# Fitting a minibinder to a GmrSD domain protein, mutation by mutation

A lone tryptophan stands out among the residues of this target site, sitting on a loop in a surface that also carries arginines and many aspartates. The target was a GmrSD restriction endonucleases C-terminal domain-containing protein, and the binder was a helical miniprotein of 77 residues.

Target sequence: MTTMRAGNTDTSSTGRNSVTPGGTRSPSTTKMYLPIILALFTITSAAPLTFPSKRALPTPVSVATAKTYLSELTVAVDSNSPAYSRDLFPTWDTISGACNTRETVLVRDGTNVVTDSACAATSGTWVSPYDGATWTAASDLDIDHIVPLKEAWVSGARDWTTAQREALANDLTRPQLLAVTDNVNQSKGDKDPAKWMPPLASYNCTYIRAWITVKHYYGLTIDSDEKTALSTYLSSC

Starting binder sequence: MALEKMARGEPVTSADLAELKEYLYKHGNIRSPEGMAIVAALEQALPFFEAQGDPESRALAEQTREILERVERHDQY

Backbone model:
């Protein structure tokens, strides 16, 4: 059994500490009015140049727009004929360089995410919006389809081409893909909002608006119990 | 890597299986060609571990089974 990591963690301490970039001669006495302490304050107190837009699920349509979209969705009975299979929805597409859709979502939804050259997340912090749980290992996250793939199938995707199903399954533009606690996603399964909502109720409004946004964009149907649930939760936004 | 050890017929340890589990689920590429090769290797190894009869092999079999049970759930929905 070999669990040992060979070698020490090599802290490449440079043999010299160069505090000035380049070959600039610092007039050290002249810069006494701008001490290194001020530079340290600048480093520690400086807000980042960026105010990163909150990297998260793409923003679902507003409550008002979601109410309009809900009224436009076709009500129909679900159909699983022909039968659904997970492989009818190809995942995960290559998005950029080595990064696939899952890896792209993990970077988007995490904080301080570090990836290796294969784009695997090797460290980071994820707060699951479904349950508020915090995770530090990417293996504890599922990438959830807000509208589950089987729900899409029974709501109209059974009549699509594979390329169209692949587009829904890898959609980074609509509010479809989200990194969440794996066992909460398993509890959700392929249920619609009549049968399951996120345990963290503060996420209900975003979840419902996302569901409606995705179904409306793709022209998917809703069943009657689903419509009732969507209307009820949306009224509480 | 544990997959290379298995291909060479070398003894596989609990730590090797943990390494494969992290690789499969940290990258999330269970359905990629590499992920499917690892899953296939684990599926082939399971009956071998089950057949050995010693406590260590039974523990390896249990660990392998637990990894494989997650395959169907991972990014399933």
């Amino acid at each position: 059994m070999t669990t040992m990591r060979a070698g020490n963690t090599d802290t490449s301490s440079t043999g010299r500490n160069s505090v000035t970039p380049g070959g600039t001669r610092s007039p050290s006495t002249t810069k006494m009015y701008l001490p290194i302490i001020l530079a340290l304050f600048t480093i520690t107190s400086a807000a980042p140049l960026t105010f990163p837009s909150k990297r998260a699920l793409p923003t679902p349509v507003s409550v008002a727009t979601a109410k309009t979209y809900l009224s436009e969705l076709t009500v129909a009975v679900d159909s699983n004929s022909p039968a659904y299979s997970r492989d009818l929805f190809p995942t995960w597409d290559t998005i950029s360089g080595a990064c696939n859709t899952r890896e792209t979502v993990l970077v988007r939804d995490g904080t301080n995410v570090v990836t290796d050259s294969a784009c695997a997340a090797t460290s980071g912090t994820w707060v699951s919006p479904y349950d508020g749980a915090t995770w530090t290992a990417a293996s504890d996250l599922d990438i959830d389809h807000i509208v589950p793939l089987k729900e899409a199938w029974v709501s109209g995707a059974r009549d699509w081409t594979t390329a169209q199903r692949e587009a829904l399954a890898n959609d980074l533009t609509r509010p479809q893909l989200l990194a969440v606690t794996d066992n909460v996603n398993q509890s959700k399964g392929d249920k619609d909002p009549a049968k399951w909502m996120p345990p963290l109720a503060s996420y209900n409004c975003t979840y419902i608006r996302a569901w409606i946004t995705v179904k409306h964009y793709y022209g998917l149907t809703i069943d009657s119990d689903e419509k009732t649930a969507l209307s009820t939760y949306l009224s509480s936004c | 890597m544990a997959l290379e050890k298995m291909a060479r017929g070398e003894p596989v340890t609990s730590a090797d299986l943990a390494e494969l589990k992290e690789y499969l689920y940290k990258h999330g590429n269970i359905r990629s060609p590499e992920g499917m090769a690892i899953v296939a290797a684990l599926e082939q190894a399971l009956p071998f571990f089950e057949a050995q009869g010693d406590p260590e092999s039974r523990a390896l079999a249990e660990q392998t089974r637990e990894i494989l049970e997650r395959v169907e759930r991972h990014d399933q929905y």

Every structure and binding outcome here is a prediction from a modeled interface, not a measurement. Each round mutated the baseline, meaning the best design so far, and was judged against it.

## Round 1: D75L

Leucine replaced Asp75 in the binder's C-terminal tail. The starting design had no reliable placement on the target, so the aspartate had no assignable contacts. Upon this mutation, the complex was predicted to form less readily. The variant could not be placed either, leaving the loss unexplained, and it was dropped.

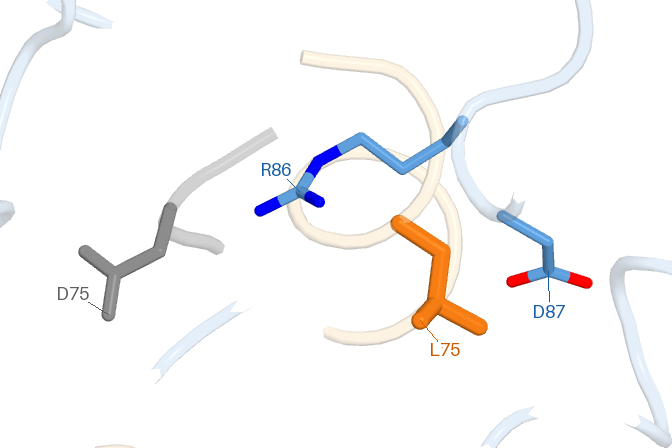
D75L near target Arg86 and Asp87, with the old binder overlaid on the new pose, the old side chain gray, the new one orange and target residues blue. Only one of the repeated predictions is pictured each time, with dashes for its possible hydrogen bonds; the description keeps to bonds found in a majority of the models.

## Round 2: K26R and Y77Q

Binder Lys26, in helix 2, became arginine, and the terminal Tyr77 became glutamine. Neither had known partners. Given both mutations, the variant was expected to roughly equal the baseline in binding. Its position on the target remained uncertain, and the starting design stayed.

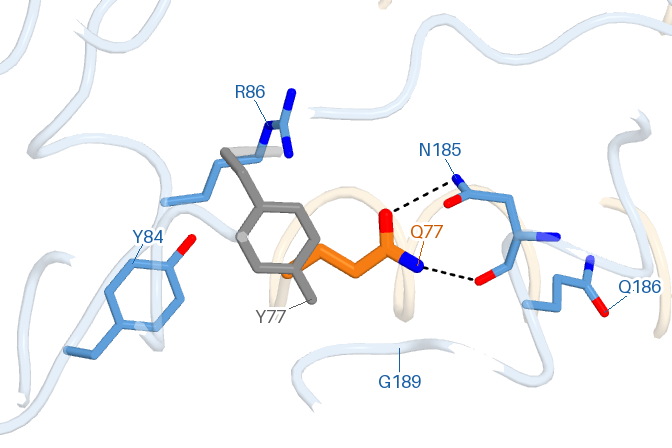
Y77Q in overlay, with target Tyr84, Arg86, Asn185, Gln186 and Gly189.

## Round 3: Y25M

Tyr25, in helix 2 of the still unplaced binder, became methionine. The substitution enhanced predicted affinity, and Y25M entered the baseline.

The binder now had a credible pose, although Met25 only grazed target Ser139. A slimmer, more flexible side chain may have fitted where the ring could not, but so light a contact does not explain the gain.

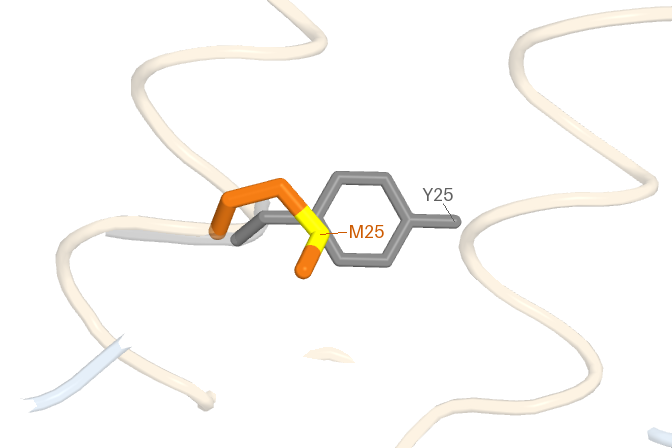
Y25M in overlay, with no target residue close enough to draw.

## Round 4: R31L and Y77W

Binder Arg31 became leucine and Tyr77 became tryptophan. Arg31, in a loop, had rested against target Arg86 despite their like charges. Tyr77 had packed against target Gln186, Gly189 and Asp190, with a backbone-to-backbone hydrogen bond to Leu149.

Upon these mutations, the modeled complex formed far less readily, and both were discarded. No dependable pose remained. Tryptophan may have been too bulky, but this round could not separate the two effects.

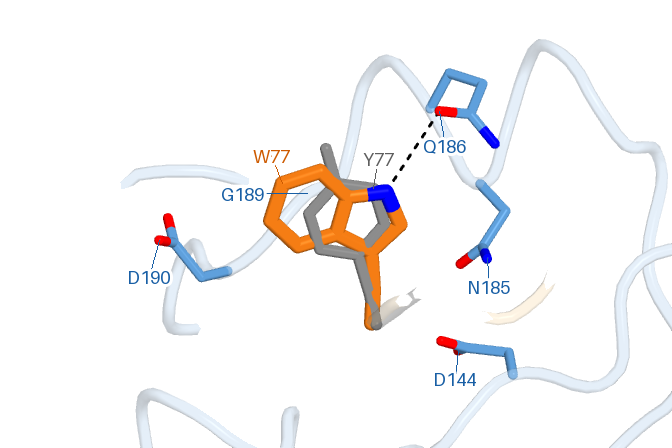
Y77W beside target Asp144, Asn185, Gln186, Gly189 and Asp190.

## Round 5: A37I

Ala37, in the binder's helix 3, had no lasting contact with the target and was changed to isoleucine. Given A37I, the variant was expected to bind about as well as the baseline, which was retained. The binder shifted, but the larger side chain found no steady partner.

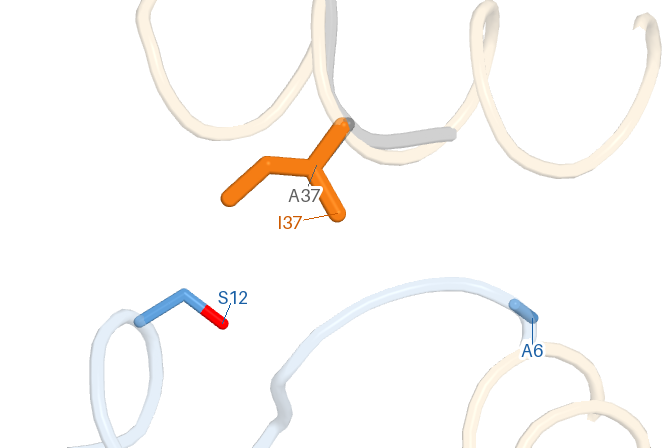
A37I in overlay, with target Ala6 and Ser12.

## Round 6: T64V

Valine replaced binder Thr64, a helix 4 residue without a consistent target contact, swapping a hydroxyl for a methyl group. The substitution was about neutral for predicted affinity and was not kept. Although the pose moved, Val64 did not engage the target either, which probably explains the indifference.

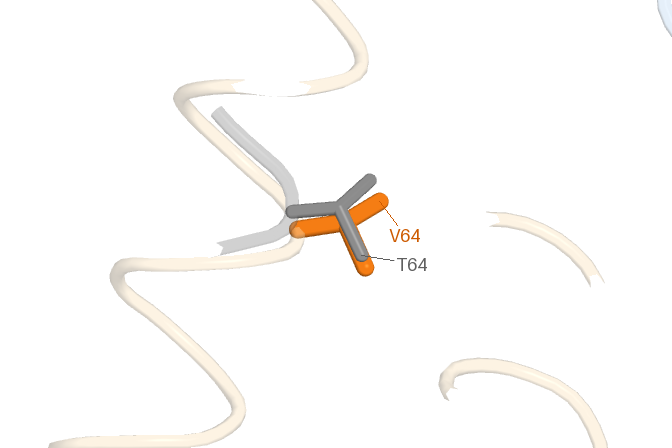
T64V, with no target residue near enough to show.

## Round 7: A37V

Binder Ala37, still without a regular partner, became valine. Upon this mutation, the complex was predicted to form about as readily as before, so alanine stayed. The binder settled differently, but valine, like isoleucine, gained no hold on the target.

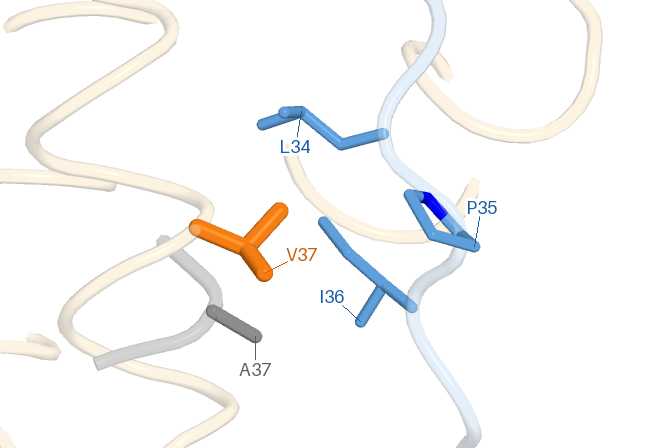
A37V with target Leu34, Pro35 and Ile36.

## Round 8: D75I

Isoleucine replaced binder Asp75. The aspartate had formed a salt bridge with target Arg102 and hydrogen bonds to Trp92, the site's tryptophan, and the backbone of Ile143, packing against each. Its own backbone bonded to target Arg86, and its charge lay near that of Asp142.

Given D75I, the variant was expected to fall far short of the baseline in binding, and it was dropped. It had no trustworthy pose. A hydrocarbon side chain can neither pair with arginine nor accept hydrogen bonds, and those losses apparently outweighed any relief from target Asp142.

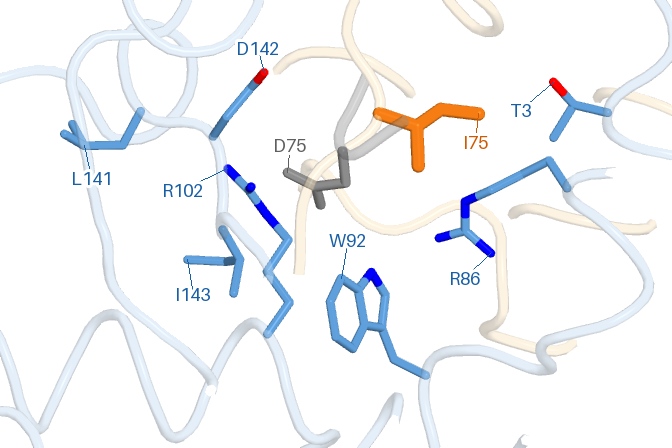
D75I laid onto the earlier pose, among target Arg86, Trp92, Arg102, Asp142 and Ile143.

## Round 9: A37D

Aspartate brought a negative charge to binder position 37, where alanine had made no stable contact. The substitution left computed affinity about the same and was not carried forward. The pose changed, yet Asp37 remained unpaired. The position seemed to tolerate charged and greasy residues alike because it contributed little to the interface.

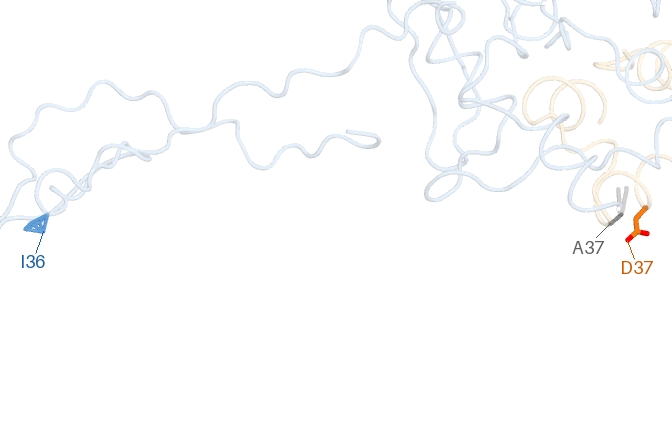
A37D with target Ile36.

## Round 10: P11A

Pro11, in a binder loop with no persistent target contact, became alanine. Upon this mutation, the modeled complex formed about as readily, and the baseline stood. Ala11 had no steady partner in the shifted pose, suggesting that proline's rigidity here mattered little to the interface.

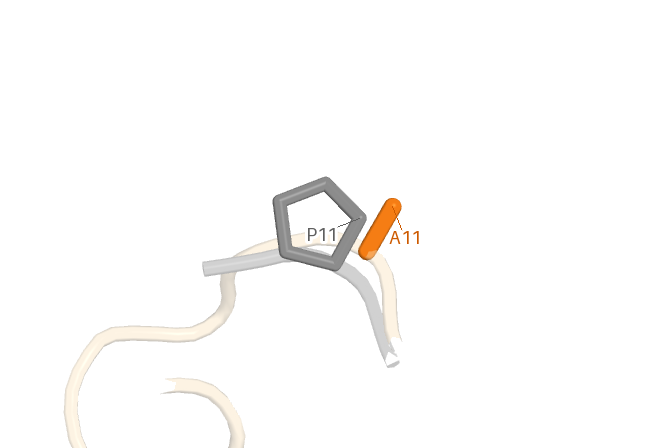
P11A in overlay, with no target residue within drawing distance.

## Round 11: A41L and F48V

In the binder's helix 3, Ala41 became leucine and Phe48 became valine. Ala41 had just brushed target Met32, while Phe48 had no regular partner. Given the pair, the variant was expected to roughly match the baseline in binding, and neither mutation was kept.

In the adjusted pose, Leu41 lay against target Met32 and Leu34, and Val48 against Thr30. Extra packing did not by itself make a better design.

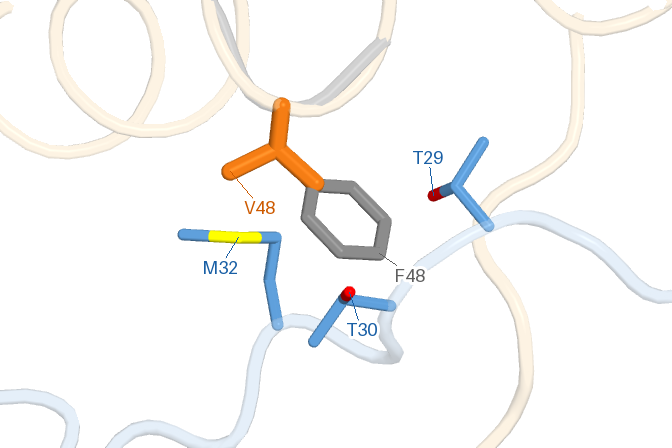
F48V in overlay, with target Thr29, Thr30 and Met32.

## Round 12: Q76G

Glycine replaced Gln76 in the binder's tail, whose backbone had hydrogen-bonded to target Arg86. The substitution sharply reduced predicted affinity and was rejected. The binder could no longer be placed with confidence. Glycine can make the same backbone bond, so the likelier cause was added flexibility between binder Asp75 and Tyr77.

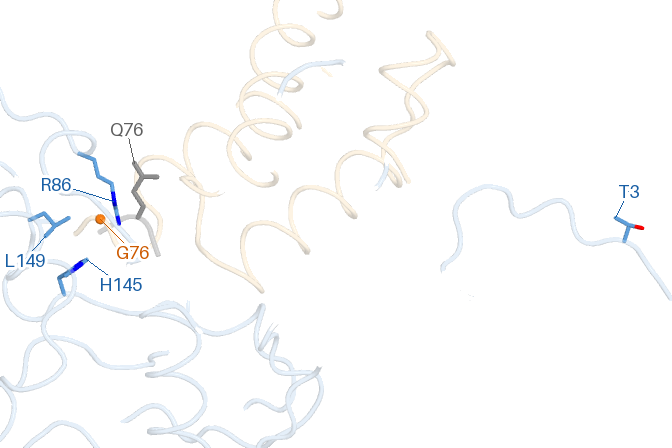
Q76G with target Thr3, Arg86, His145 and Leu149.

## Round 13: Y77M

Binder Tyr77, which had bonded to the backbone of target Leu149 and leaned on Gln186, Gly189 and Asp190, became methionine. Upon this mutation, the complex was predicted to form far less readily, and tyrosine stayed.

The variant had no well-defined pose, and here position 77 alone was responsible. A flat ring probably covered this patch in a way that a flexible chain could not.

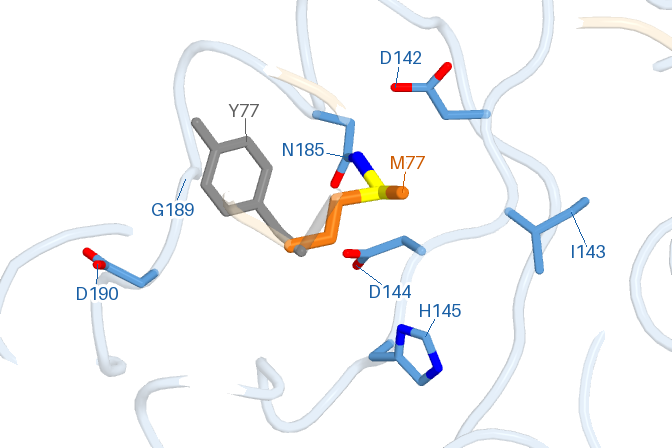
Y77M with target residues including Asp144, His145, Asn185, Gly189 and Asp190.

## Round 14: D75W

Tryptophan replaced binder Asp75, the partner of target Arg86, Trp92, Arg102 and Ile143. Given D75W, expected binding fell far below the baseline's, and the mutation was discarded. No reliable pose emerged. Leucine, isoleucine and tryptophan had now all lost to aspartate, suggesting a need for a small, charged hydrogen-bond acceptor.

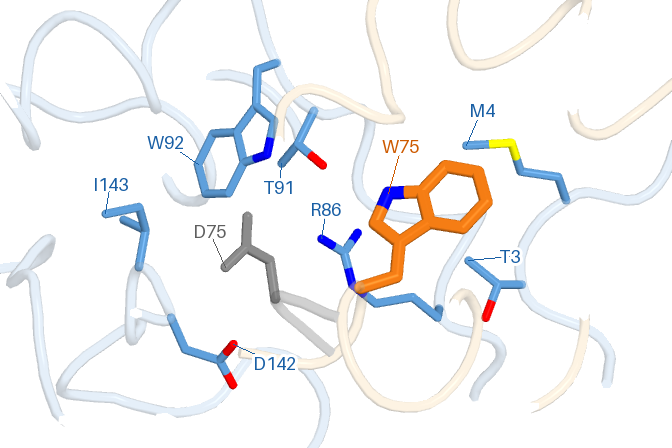
D75W laid onto the earlier pose, near target Arg86, Thr91, Trp92, Asp142 and Ile143.

## Round 15: E43R and Y77Q

Binder Glu43, in helix 3 and without a steady target partner, became arginine. Tyr77, in contact with target Leu149, Gln186, Gly189 and Asp190, became glutamine. Together the substitutions greatly reduced predicted affinity, and neither was retained.

The binder's placement became uncertain. Round 13 makes the missing ring the likelier cause, though E43R may have contributed. Y77Q perhaps seemed harmless in round 2 because that baseline had no settled pose to lose.

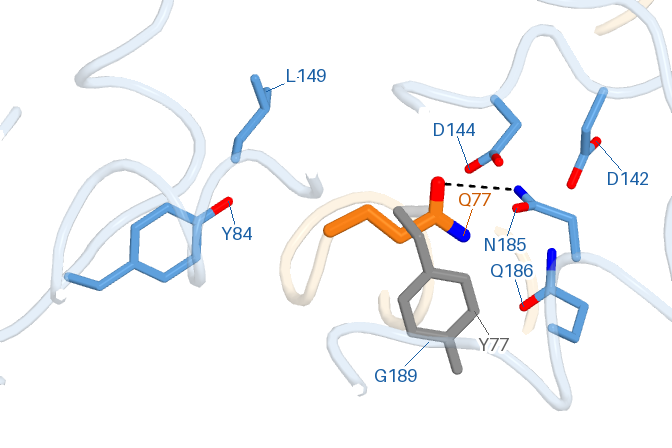
Y77Q with target residues including Tyr84, Leu149, Asn185, Gln186 and Gly189.

## Round 16: M36K and F48Y

Binder Met36 became lysine and Phe48 became tyrosine. Neither helix 3 residue had consistently touched the target. Upon these mutations, the modeled complex formed more readily, and both joined Y25M in the baseline.

The pose shifted, and Lys36 made a salt bridge with target Asp87, while Tyr48 had no steady contact. The charge pair is a plausible reason for the gain, but neither mutation was tested alone.

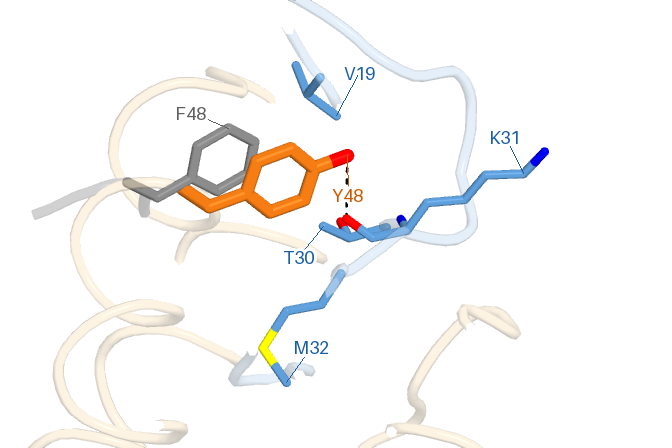
F48Y with target Val19, Thr30, Lys31 and Met32.

## Round 17: K26V

Valine replaced binder Lys26, which had only skimmed target Ala120 and Ala121 from helix 2. Given K26V, the variant was expected to far surpass the baseline in binding, and it became the new baseline.

As the binder moved, Val26 packed against target Ala120 and Ser139, Met25 settled onto Ser139, and the backbones of both binder residues hydrogen-bonded to target Arg102. A compact, uncharged side chain probably let helix 2 approach that arginine, which lysine, or the arginine of round 2, would tend to repel.

There were trade-offs. Binder Glu22 came near the like-charged target Asp116, binder Arg73 lost its backbone bond to target Gln186, and binder Asp75 stopped packing against target Ile143.

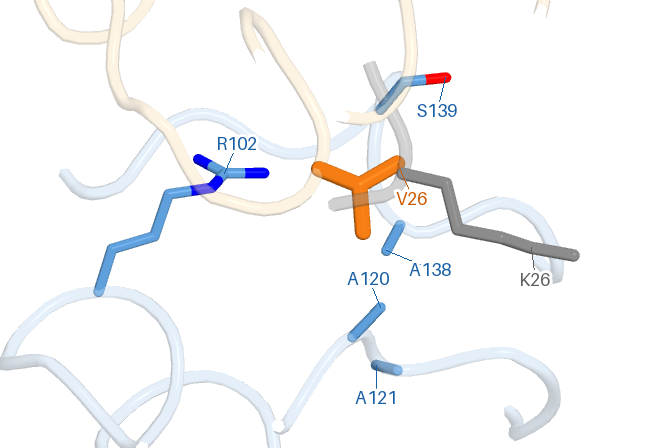
K26V with target Arg102, Ala120, Ala121, Ala138 and Ser139.

## What this target wants from a binder

The best design carried Y25M, K26V, M36K and F48Y. It had a confidently modeled interface and was predicted to bind far better than the start.

Final binder sequence: MALEKMARGEPVTSADLAELKEYLMVHGNIRSPEGKAIVAALEQALPYFEAQGDPESRALAEQTREILERVERHDQY

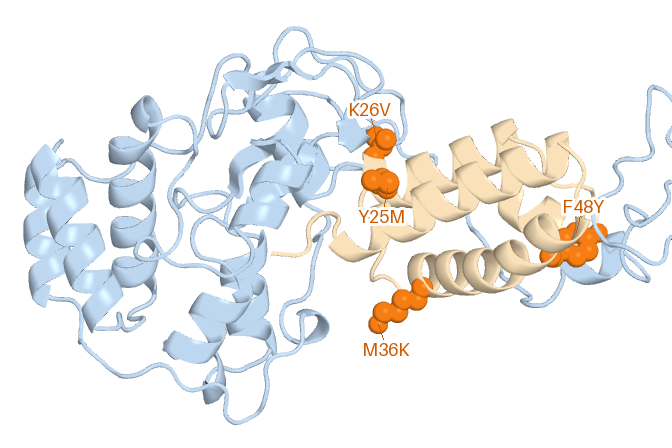
The whole final complex, with the target pale blue, the binder pale orange and side chains that differ from the start as orange spheres.

The predictions favor a binder tail anchored by Asp75, whose carboxylate meets target Arg102, Trp92 and the Ile143 backbone. They prefer glutamine to glycine at binder position 76, beside target Arg86, and tyrosine at 77, against target Gln186, Gly189 and Asp190. Nearby, binder Arg70 paired with target Asp140 and Asp182, and binder His74 bonded to target Arg102 and Asp142, though neither was varied.

In helix 2, they favor methionine over tyrosine at 25 and a compact, nonpolar residue at 26, with the backbone within reach of target Arg102. The untested binder His27 added bonds to target Asn100 and Glu103. In helix 3, they favor Lys36 facing target Asp87 together with Tyr48, which rested on target Met32 in the final model.

The predictions argue against hydrophobic residues at binder position 75, glycine at 76, replacing Tyr77, and a long, positive side chain at 26. They offered little reward for changing positions 11, 37 or 64, which made no steady contact with the target.